Reading a Binding Site Round by Round: A Minibinder on a Ubiquitin Mut7-C Domain

What should a small protein offer a surface that is greasy in the middle and charged at the edges? That is the problem posed by this target, the ubiquitin Mut7-C domain-containing protein from candidate division MSBL1. Its site gathers Phe8, Phe56, Phe77, Met81, Met83 and Phe86, which call for close-fitting nonpolar side chains. Around them lie Lys6, Asp10, Lys12 and Lys60, which call for opposite charge, and stretches of exposed backbone that can take hydrogen bonds.

Target sequence: MTVELKLFGDLKIKSPISEKRNGYPAISKSDLSKARTGKDLIKIHGINRAEIGHFFLNGKFAKLEDELRDGDSLTVFPRNMLMPCFY

The binder is a 76-residue helical minibinder. Helix 3 runs across the middle of the site, with helices 1 and 4 beside it.

Starting design: QSLKEYIKLALKIWKKTKSPFKVARFLKYAKKEIKKAGKHSPHESKMKQKKLKILIELINSDPKTFENFLKFLLGQ

This is the structural model for those sequences.
Amino acid sequence: MTVELKLFGDLKIKSPISEKRNGYPAISKSDLSKARTGKDLIKIHGINRAEIGHFFLNGKFAKLEDELRDGDSLTVFPRNMLMPCFY
Amino acid sequence: QSLKEYIKLALKIWKKTKSPFKVARFLKYAKKEIKKAGKHSPHESKMKQKKLKILIELINSDPKTFENFLKFLLGQ
């Protein structure tokens, strides 16, 4: 039972994969036995909640407290995506 | 052009072509233009470039989330 984790931007350094490509997120798989929620998953990767701007579960906005299921895909953006220049 | 205008155009290109390659190419162009235009405000320019870099990563890997996220950013 696994979940897919996609780390974007500066968060890519927290991924366990050895090869990080320009223009792509770092994509890894994690065992659900060690992480029941998105909050657990980011903690295992050494990511502080304060570093996160947006969290997506299967392409939709989600909460870090939401439970994970086998085959789920999580996308995590860094906090600096929230800067006001989009307003 | 502003970052918001580039994001509007990127979403339009995605909806019209459904081609991650064409969208990524446009976003790379936009990033270069923001870098050139931002010589007098390097901090702001770097922040905009980081956002475009992440959007390039997103369209290359997850176009559905790209569309949903851009709609969110534009208030659609």
């Amino acid at each position: 039972m696994t979940v897919e984790l996609k780390l974007f931007g500066d968060l890519k350094i927290k991924s366990p994969i050895s090869e990080k490509r320009n223009g792509y997120p770092a994509i890894s798989k994690s065992d659900l036995s060690k992480a029941r929620t998105g909050k657990d998953l980011i903690k295992i990767h050494g990511i502080n909640r304060a570093e996160i701007g947006h969290f997506f579960l299967n392409g939709k906005f989600a909460k870090l407290e939401d439970e994970l299921r086998d085959g789920d895909s999580l996308t995590v953006f860094p906090r600096n995506m929230l800067m006001p220049c989009f307003y | 052009q502003s970052l918001k205008e580039y994001i509007k155009l990127a979403l339009k290109i995605w909806k019209k072509t459904k081609s991650p390659f064409k969208v990524a190419r446009f976003l790379k162009y936009a990033k270069k233009e923001i870098k050139k235009a931002g010589k007098h405000s390097p901090h702001e320019s770097k922040m905009k470039q980081k956002k475009l870099k992440i959007l390039i990563e997103l369209i290359n890997s997850d176009p559905k989330t790209f569309e949903n996220f851009l709609k969110f950013l534009l208030g659609q």

The structures are computed, and every change in binding is what a model expects rather than something observed. Whether any of these designs really binds is unknown. In each round, substitutions are made in the working design, the best found so far, and a variant replaces it only if predicted to bind better.

1. Does F69K with F72Y weaken the interaction between the binder and the target? Both positions are on helix 4. Phe69 lies against the target's His54, Phe56, Phe77 and Met81, and Phe72 against His54 and Phe61. Prediction: Yes, binding is expected to weaken, and the working design stays. Lys69 and Tyr72 both gain hydrogen bonds to His54 while keeping much of the old contact. Perhaps the new polar groups pay poorly for their place among so many nonpolar neighbours.

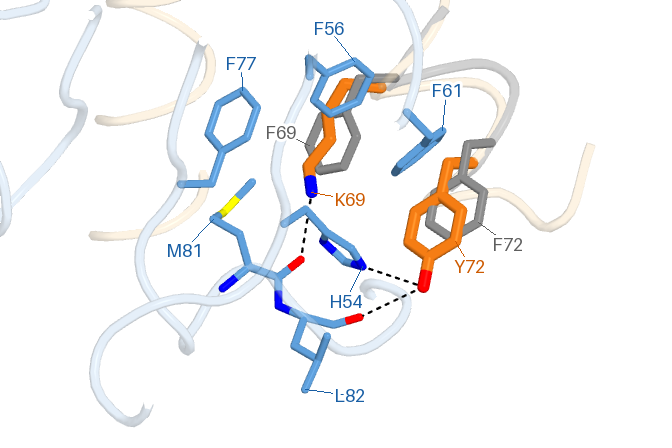
F69K and F72Y in close-up, with the old side chains in gray, the new ones in orange and the target's His54, Phe56, Phe61, Phe77, Met81 and Leu82 in blue. Here and below, any dashes link polar atoms that lie close in one sampled model; the description keeps to bonds found in a majority of the models.

2. Comment on whether E57P with N68K favours or disfavours binding to the target. Glu57, on helix 3, touches Phe8, Gly23 and Tyr24, pairs with Lys12 and hydrogen-bonds to the backbone of Gly9. Asn68, on helix 4, hydrogen-bonds to the backbone of Gly59. Prediction: The pair strongly disfavours binding, and the working design is kept. The model cannot place this variant with confidence, so there are no new contacts to read. A likely factor is that proline disrupts helices, besides lacking glutamate's charge.

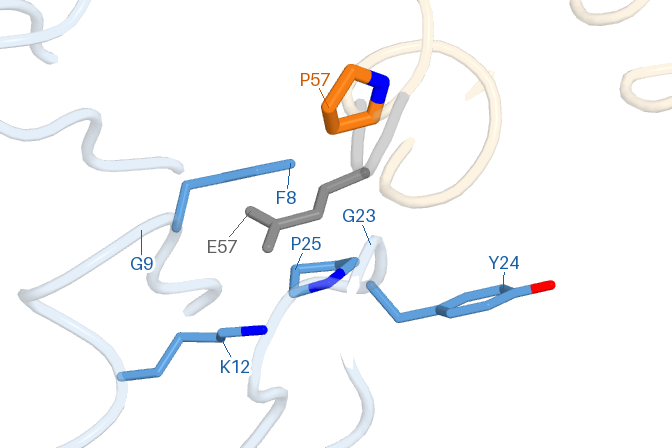
E57P in close-up, with the target's Phe8, Gly9, Lys12, Gly23, Tyr24 and Pro25.

3. What is the net effect on binding when the working design is altered to give the L3K, L73F variant? Leu3 on helix 1 and Leu73 on helix 4 both rest against the target's Phe86. Prediction: A large net loss in binding, so nothing is carried forward. Again the model offers no trustworthy placement. One inference is that the charge of Lys3 suits a nonpolar neighbour badly, though the round cannot separate it from the bulkier Phe73.

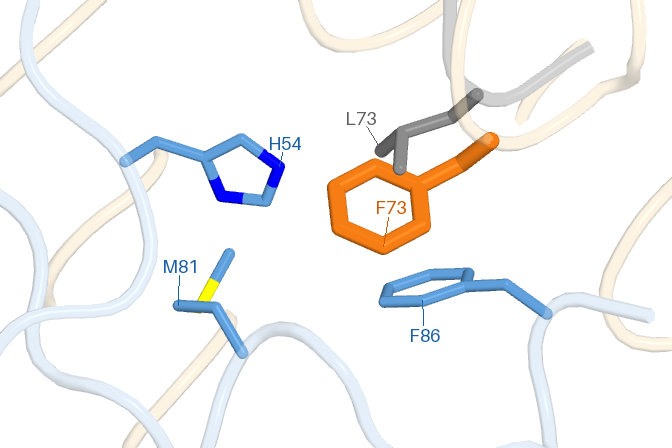
L73F in close-up, the variant laid onto the earlier design's pose, with the target's His54, Met81 and Phe86.

4. Is L58F with F72I a neutral change as far as binding goes? Leu58, on helix 3, packs against the target's Phe8 and Phe77; Phe72 still covers His54 and Phe61. Prediction: No, it's detrimental, and the working design stands. Phe58 keeps both of its neighbours, but Ile72 holds no steady contact with the target. Asn68 also loses its hydrogen bond to Gly59, and Phe69 its contact with His54. The smaller, non-aromatic Ile72 may simply fill too little space.

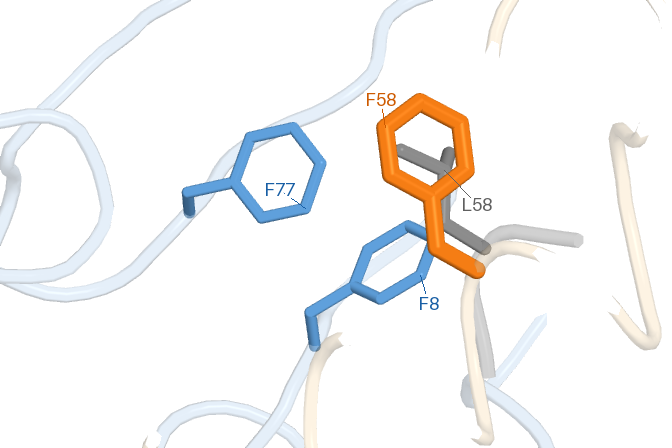
L58F in close-up, with the target's Phe8 and Phe77.

5. Does L3Q with N60R weaken the interaction between the binder and the target? Leu3 touches Phe86. Asn60, near the end of helix 3, hydrogen-bonds to the backbone of Gly23 and lies against Tyr24. Prediction: No, the interaction is expected to tighten, and this variant becomes the working design. Gln3 and Arg60 keep the contacts of the residues they replace. The gains are nearby: Ser61's backbone hydrogen-bonds to Lys6, Asp62 to Thr75, and Lys64 to the backbone of Asn58, while Glu57 gives up its bond to Gly9. These added polar contacts may explain the improvement, but not which substitution brings it.

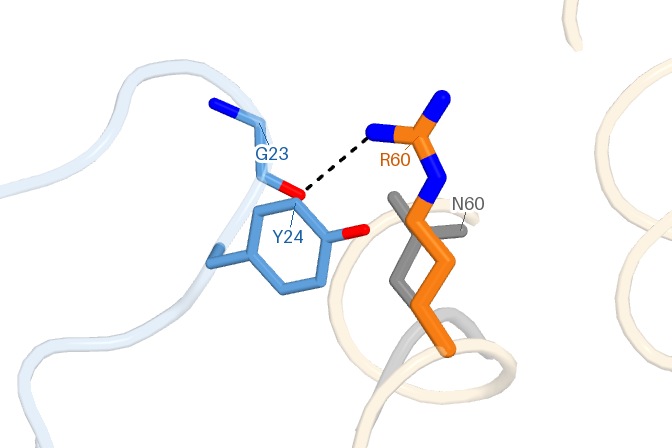
N60R in close-up, with the target's Gly23 and Tyr24.

6. Comment on whether K50F with S61V favours or disfavours binding to the target. Both are on helix 3. Lys50 forms a salt bridge with Asp10; Ser61 touches Pro25 and hydrogen-bonds to Lys6 through its backbone. Prediction: It does neither; binding is expected to stay about the same, and the working design is unchanged. Phe50 now lies on Met81, and Val61 touches Lys6, Tyr24, Pro25 and Ile27. Nonpolar contact seems to be bought at the price of polar contact, with little left over.

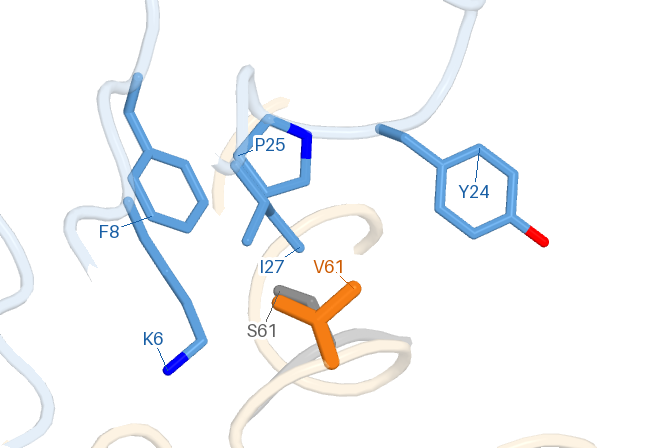
S61V in close-up, with the target's Lys6, Phe8, Tyr24, Pro25 and Ile27.

7. What is the net effect on binding when the working design is altered to give the E57D, R60T variant? Glu57 touches Phe8, Gly23 and Tyr24 and pairs with Lys12, while Arg60 holds the backbone of Gly23 and lies on Tyr24. Prediction: A large net loss in binding, and the variant is dropped. Asp57 keeps Phe8 and Gly23 but loses Tyr24 and the salt bridge; Thr60 only grazes Tyr24. Both new side chains are shorter, so lost reach is the probable reason.

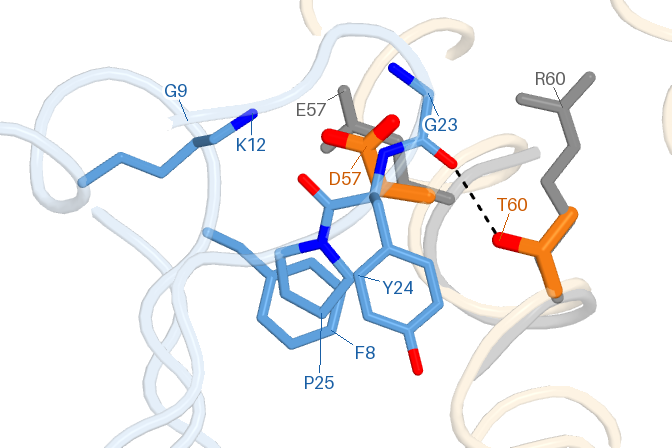
E57D and R60T in close-up, with the target's Phe8, Gly9, Lys12, Gly23, Tyr24 and Pro25.

8. Is K4I with T65G a neutral change as far as binding goes? Lys4, on helix 1, makes slight contact with Phe86 and Tyr87. Thr65, on helix 4, packs on Phe56. Prediction: No, it's badly detrimental, and the working design holds. Ile4 finds only a faint contact with Cys85, and Gly65 has little left to offer Phe56. Asp62 also loses both Lys6 and Thr75. Glycine has no side chain and loosens helices, which may be part of the cost.

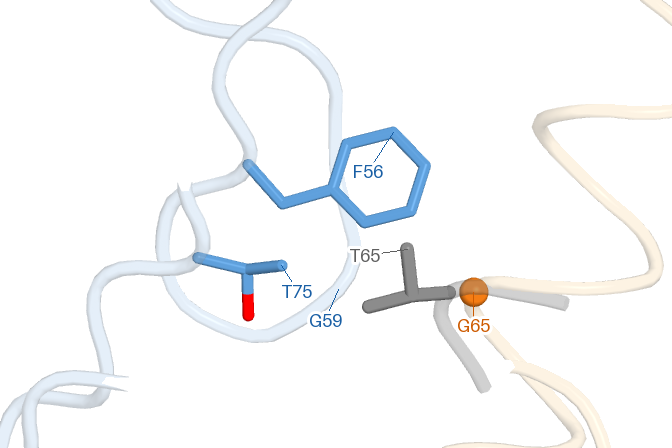
T65G in close-up, with the target's Phe56, Gly59 and Thr75.

9. Does I54T with E57D weaken the interaction between the binder and the target? Ile54, central on helix 3, reaches Phe8, Gly9, Phe77, Pro78 and Met81; Glu57 sits one turn along, paired with Lys12. Prediction: Yes, it is expected to weaken greatly, and the working design remains. No reliable placement emerges, so the contacts cannot say why. The shorter acid at 57 is a reasonable suspect, since it also featured in the heavy loss of round 7.

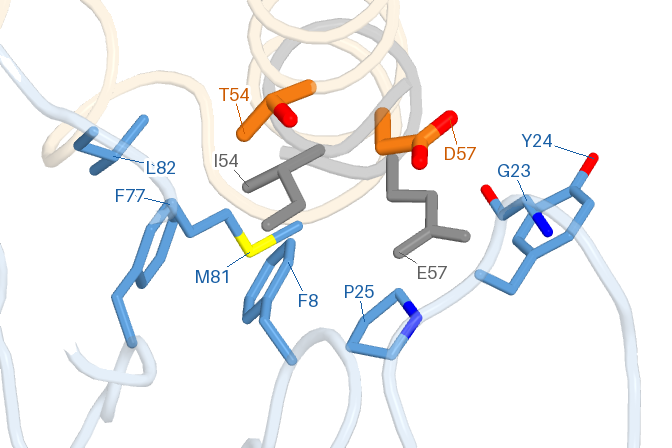
I54T and E57D in close-up, with the target's Phe8, Gly23, Tyr24, Pro25, Phe77, Met81 and Leu82.

10. Comment on whether K51F with I54T favours or disfavours binding to the target. Lys51, on helix 3, lies along Met81 and Phe86, and Ile54 has the same wide contact as before. Prediction: The pair favours binding, and it becomes the working design. Phe51 packs on Met81 and Leu82. Thr54 keeps Phe8, Phe77 and Met81 but gives up Gly9 and Pro78. An aromatic ring plausibly suits the nonpolar Met81 and Leu82 better than a charged lysine does; whether Thr54 helps or is merely tolerated is unresolved.

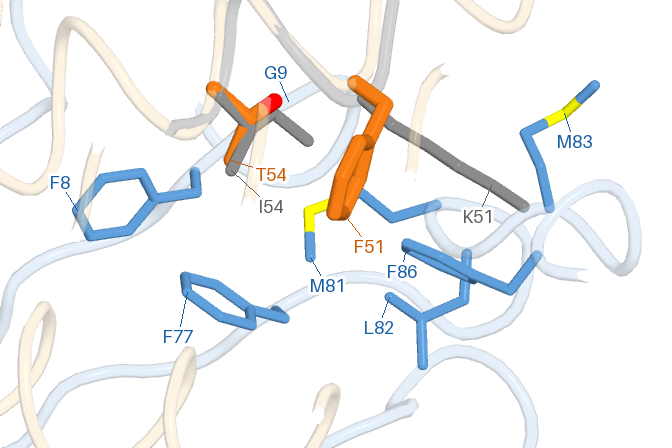
K51F and I54T in close-up, with the target's Phe8, Gly9, Phe77, Met81, Leu82, Met83 and Phe86.

11. What is the net effect on binding when the working design is altered to give the F69Y, F72Y variant? Phe69 now touches Leu82 as well as His54, Phe56, Phe77 and Met81; Phe72 covers His54 and Phe61. Prediction: A net loss in binding, so the phenylalanines stay. Tyr69 gains Phe61 but loses Met81 and Leu82, and Tyr72 loses His54. The rings remain, so the added polar hydroxyls are the likely burden.

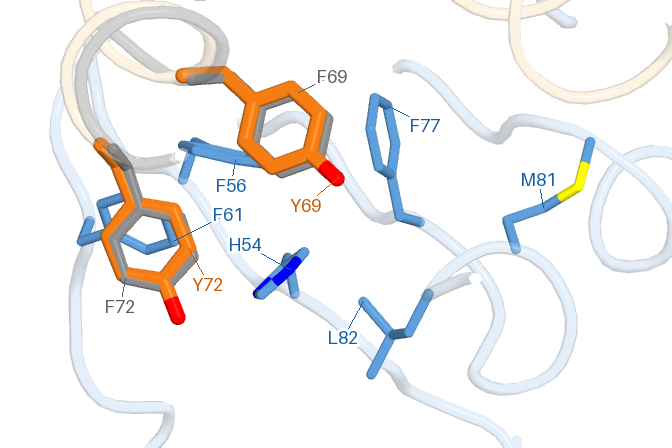
F69Y and F72Y in close-up, with the target's His54, Phe56, Phe61, Phe77, Met81 and Leu82.

12. Is T54M with E57R a neutral change as far as binding goes? Thr54 touches Phe8, Phe77 and Met81, and Glu57 pairs with Lys12 beside Phe8, Gly23 and Tyr24. Prediction: No, it's severely detrimental, and the working design is retained. Met54 keeps all three neighbours. Arg57 hydrogen-bonds to the backbone of Gly23, but the pairing with Lys12 is gone, as are Lys50's with Asp10 and Arg60's contacts. Placing a positive charge where Lys12 had a negative partner is the simplest explanation.

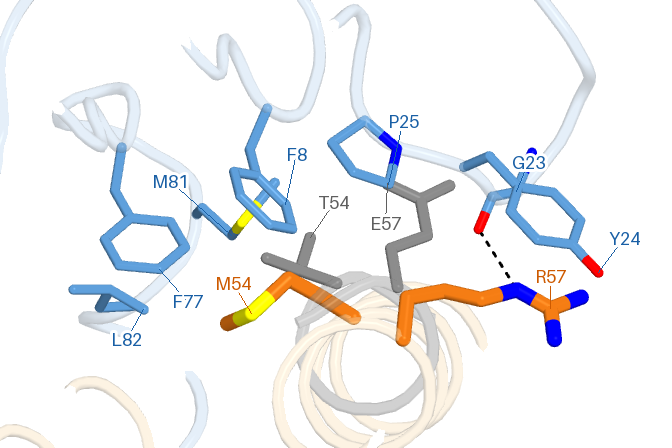
T54M and E57R in close-up, with the target's Phe8, Gly23, Tyr24, Pro25, Phe77, Met81 and Leu82.

13. Does I7M with F72I weaken the interaction between the binder and the target? Ile7, on helix 1, packs on Phe86, and Phe72 on His54 and Phe61. Prediction: Yes, it is expected to weaken, and neither substitution is kept. Met7 leaves Phe86 for Pro84, and Ile72 keeps Phe61 but not His54. Loss of nonpolar and aromatic contact probably contributes, in shares that cannot be divided.

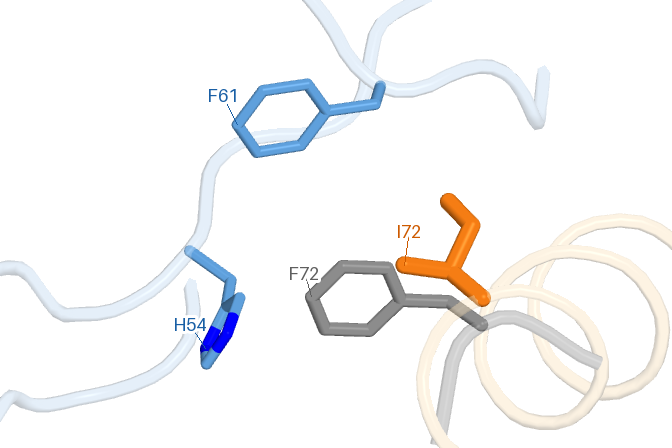
F72I in close-up, with the target's His54 and Phe61.

14. Comment on whether I7V with L58V favours or disfavours binding to the target. Ile7 rests on Phe86; Leu58 lies between Phe8 and Phe77. Prediction: The pair favours binding, and it becomes the working design. Val7 and Val58 keep every one of those contacts, while Glu44 gains Met83 and Gln3 returns to Phe86. Perhaps the slimmer side chains fit more comfortably, though Thr54 does lose Phe77 and Phe69 loses Leu82.

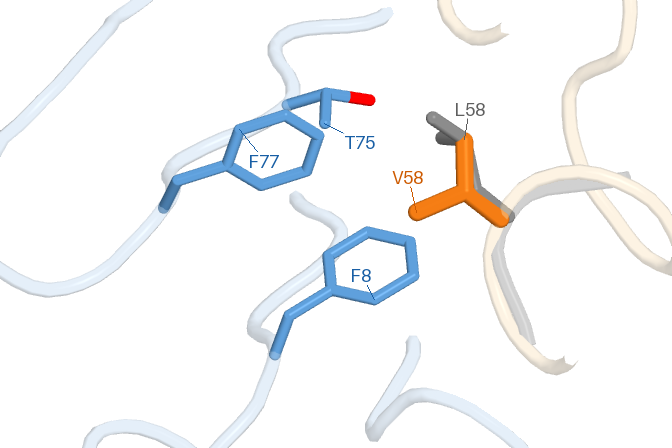
L58V in close-up, with the target's Phe8, Thr75 and Phe77.

15. What is the net effect on binding when the working design is altered to give the T54F, D62Q variant? Thr54 touches Phe8 and Met81. Asp62, in the loop after helix 3, pairs with Lys6 and hydrogen-bonds to Thr75. Prediction: A large net loss in binding, and the working design stays. Phe54 adds Phe77, and Gln62 keeps Thr75, but the salt bridge to Lys6 disappears, as does Lys50's with Asp10. Glutamine carries no charge to offer a lysine, which may matter here.

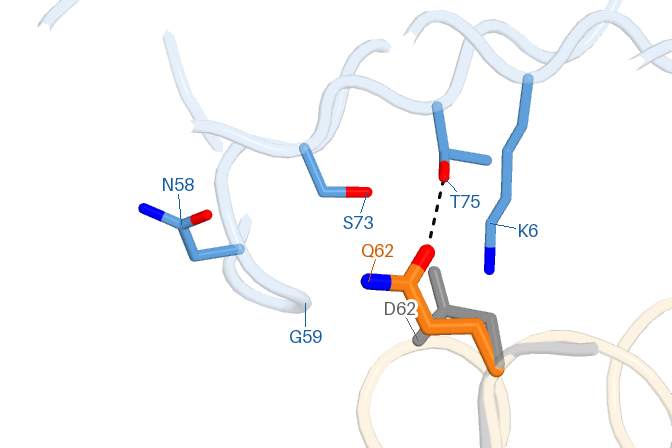
D62Q in close-up, with the target's Lys6, Asn58, Gly59, Ser73 and Thr75.

16. Is R60N with F69I a neutral change as far as binding goes? Arg60 hydrogen-bonds to the backbone of Gly23, and Phe69 covers His54, Phe56, Phe77 and Met81. Prediction: No, it's detrimental, and the working design is unchanged. Asn60 merely brushes Tyr24. Ile69 keeps Phe56 and Phe77, picks up Leu82, and loses His54 and Met81. A shorter side chain at 60 and a missing ring at 69 could each contribute.

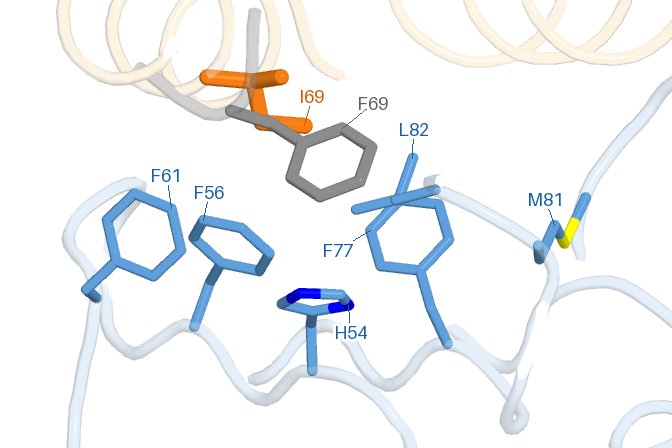
F69I in close-up, with the target's His54, Phe56, Phe61, Phe77, Met81 and Leu82.

17. Does F51D with T65D weaken the interaction between the binder and the target? Phe51 packs on Met81 and Leu82, and Thr65 on Phe56 and Phe77. Prediction: Yes, it is expected to weaken greatly, and the variant is set aside. The binder shifts on the target; Asp51 ends up against Asn80, and Asp65 scarcely meets Gly59. Two negative charges replacing residues with nonpolar neighbours would be expected to fit poorly.

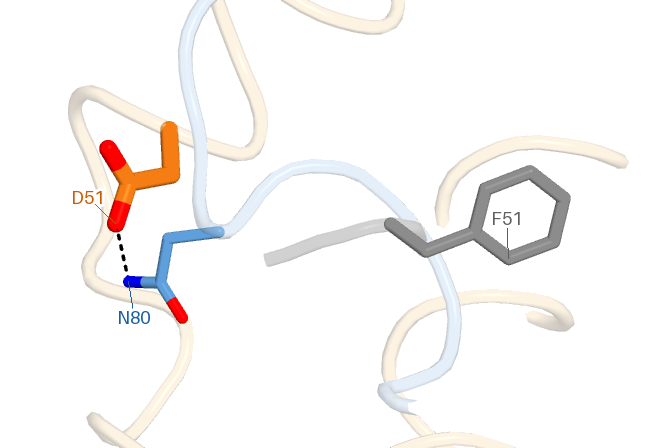
F51D in close-up, the old binder laid onto the new pose, with the target's Asn80.

18. Comment on whether K64R with F69T favours or disfavours binding to the target. Lys64, on helix 4, lies on Gly59 and Lys60, uncomfortably near the latter's like charge; Phe69 has its usual nonpolar surroundings. Prediction: The pair strongly disfavours binding, and the working design is kept. The placement is too uncertain to supply contacts. Arg64 would leave the like charges in place, while Thr69 is small and polar, so the lost ring is the likelier cause.

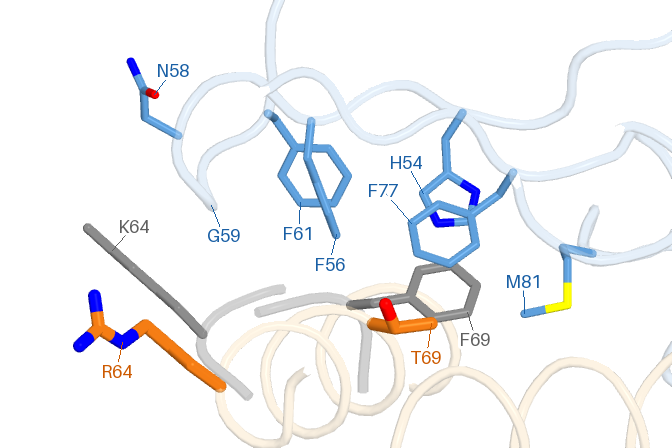
K64R and F69T in close-up, with the target's His54, Phe56, Asn58, Gly59, Phe61, Phe77 and Met81.

The best design is therefore the one from round 14, carrying L3Q, I7V, K51F, I54T, L58V and N60R. It is predicted to bind far better than the starting design.

Final design: QSQKEYVKLALKIWKKTKSPFKVARFLKYAKKEIKKAGKHSPHESKMKQKFLKTLIEVIRSDPKTFENFLKFLLGQ

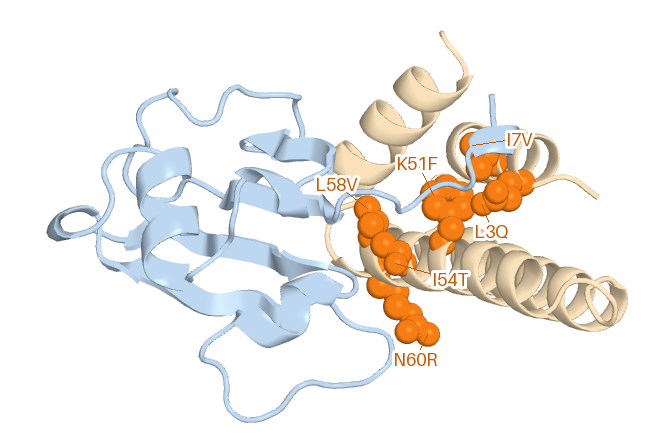
The whole final complex, with the target in pale blue, the binder in pale orange and the side chains that differ from the start as orange spheres.

What does this target want from a binder? The predictions favor a nonpolar core with charged and hydrogen-bonding residues around it. On helix 4, they favor phenylalanine at 69 and 72: every replacement tried there loses, whether polar, aliphatic or tyrosine, though always in company with another substitution. On helix 3, phenylalanine at 51 suits Met81 and Leu82, and aspartate there does not. Slim valines at 7 and 58 seem to suit Phe86 and the Phe8–Phe77 pair, while methionine at 7 and phenylalanine at 58 appear only in losing pairs.

At the edges, keep glutamate at 57 facing Lys12; proline, aspartate and arginine all go with large predicted losses. Aspartate at 62 facing Lys6 and a long arginine at 60 reaching Gly23 look worth keeping, on thinner evidence. Position 54 is less clear, since threonine appears in both a losing and a winning pair. The salt bridge from Lys50 to Asp10 may be replaceable, as the K50F pair comes out even. Avoid glycine or aspartate at 65, and charge set against the nonpolar core, remembering that paired substitutions leave the blame shared.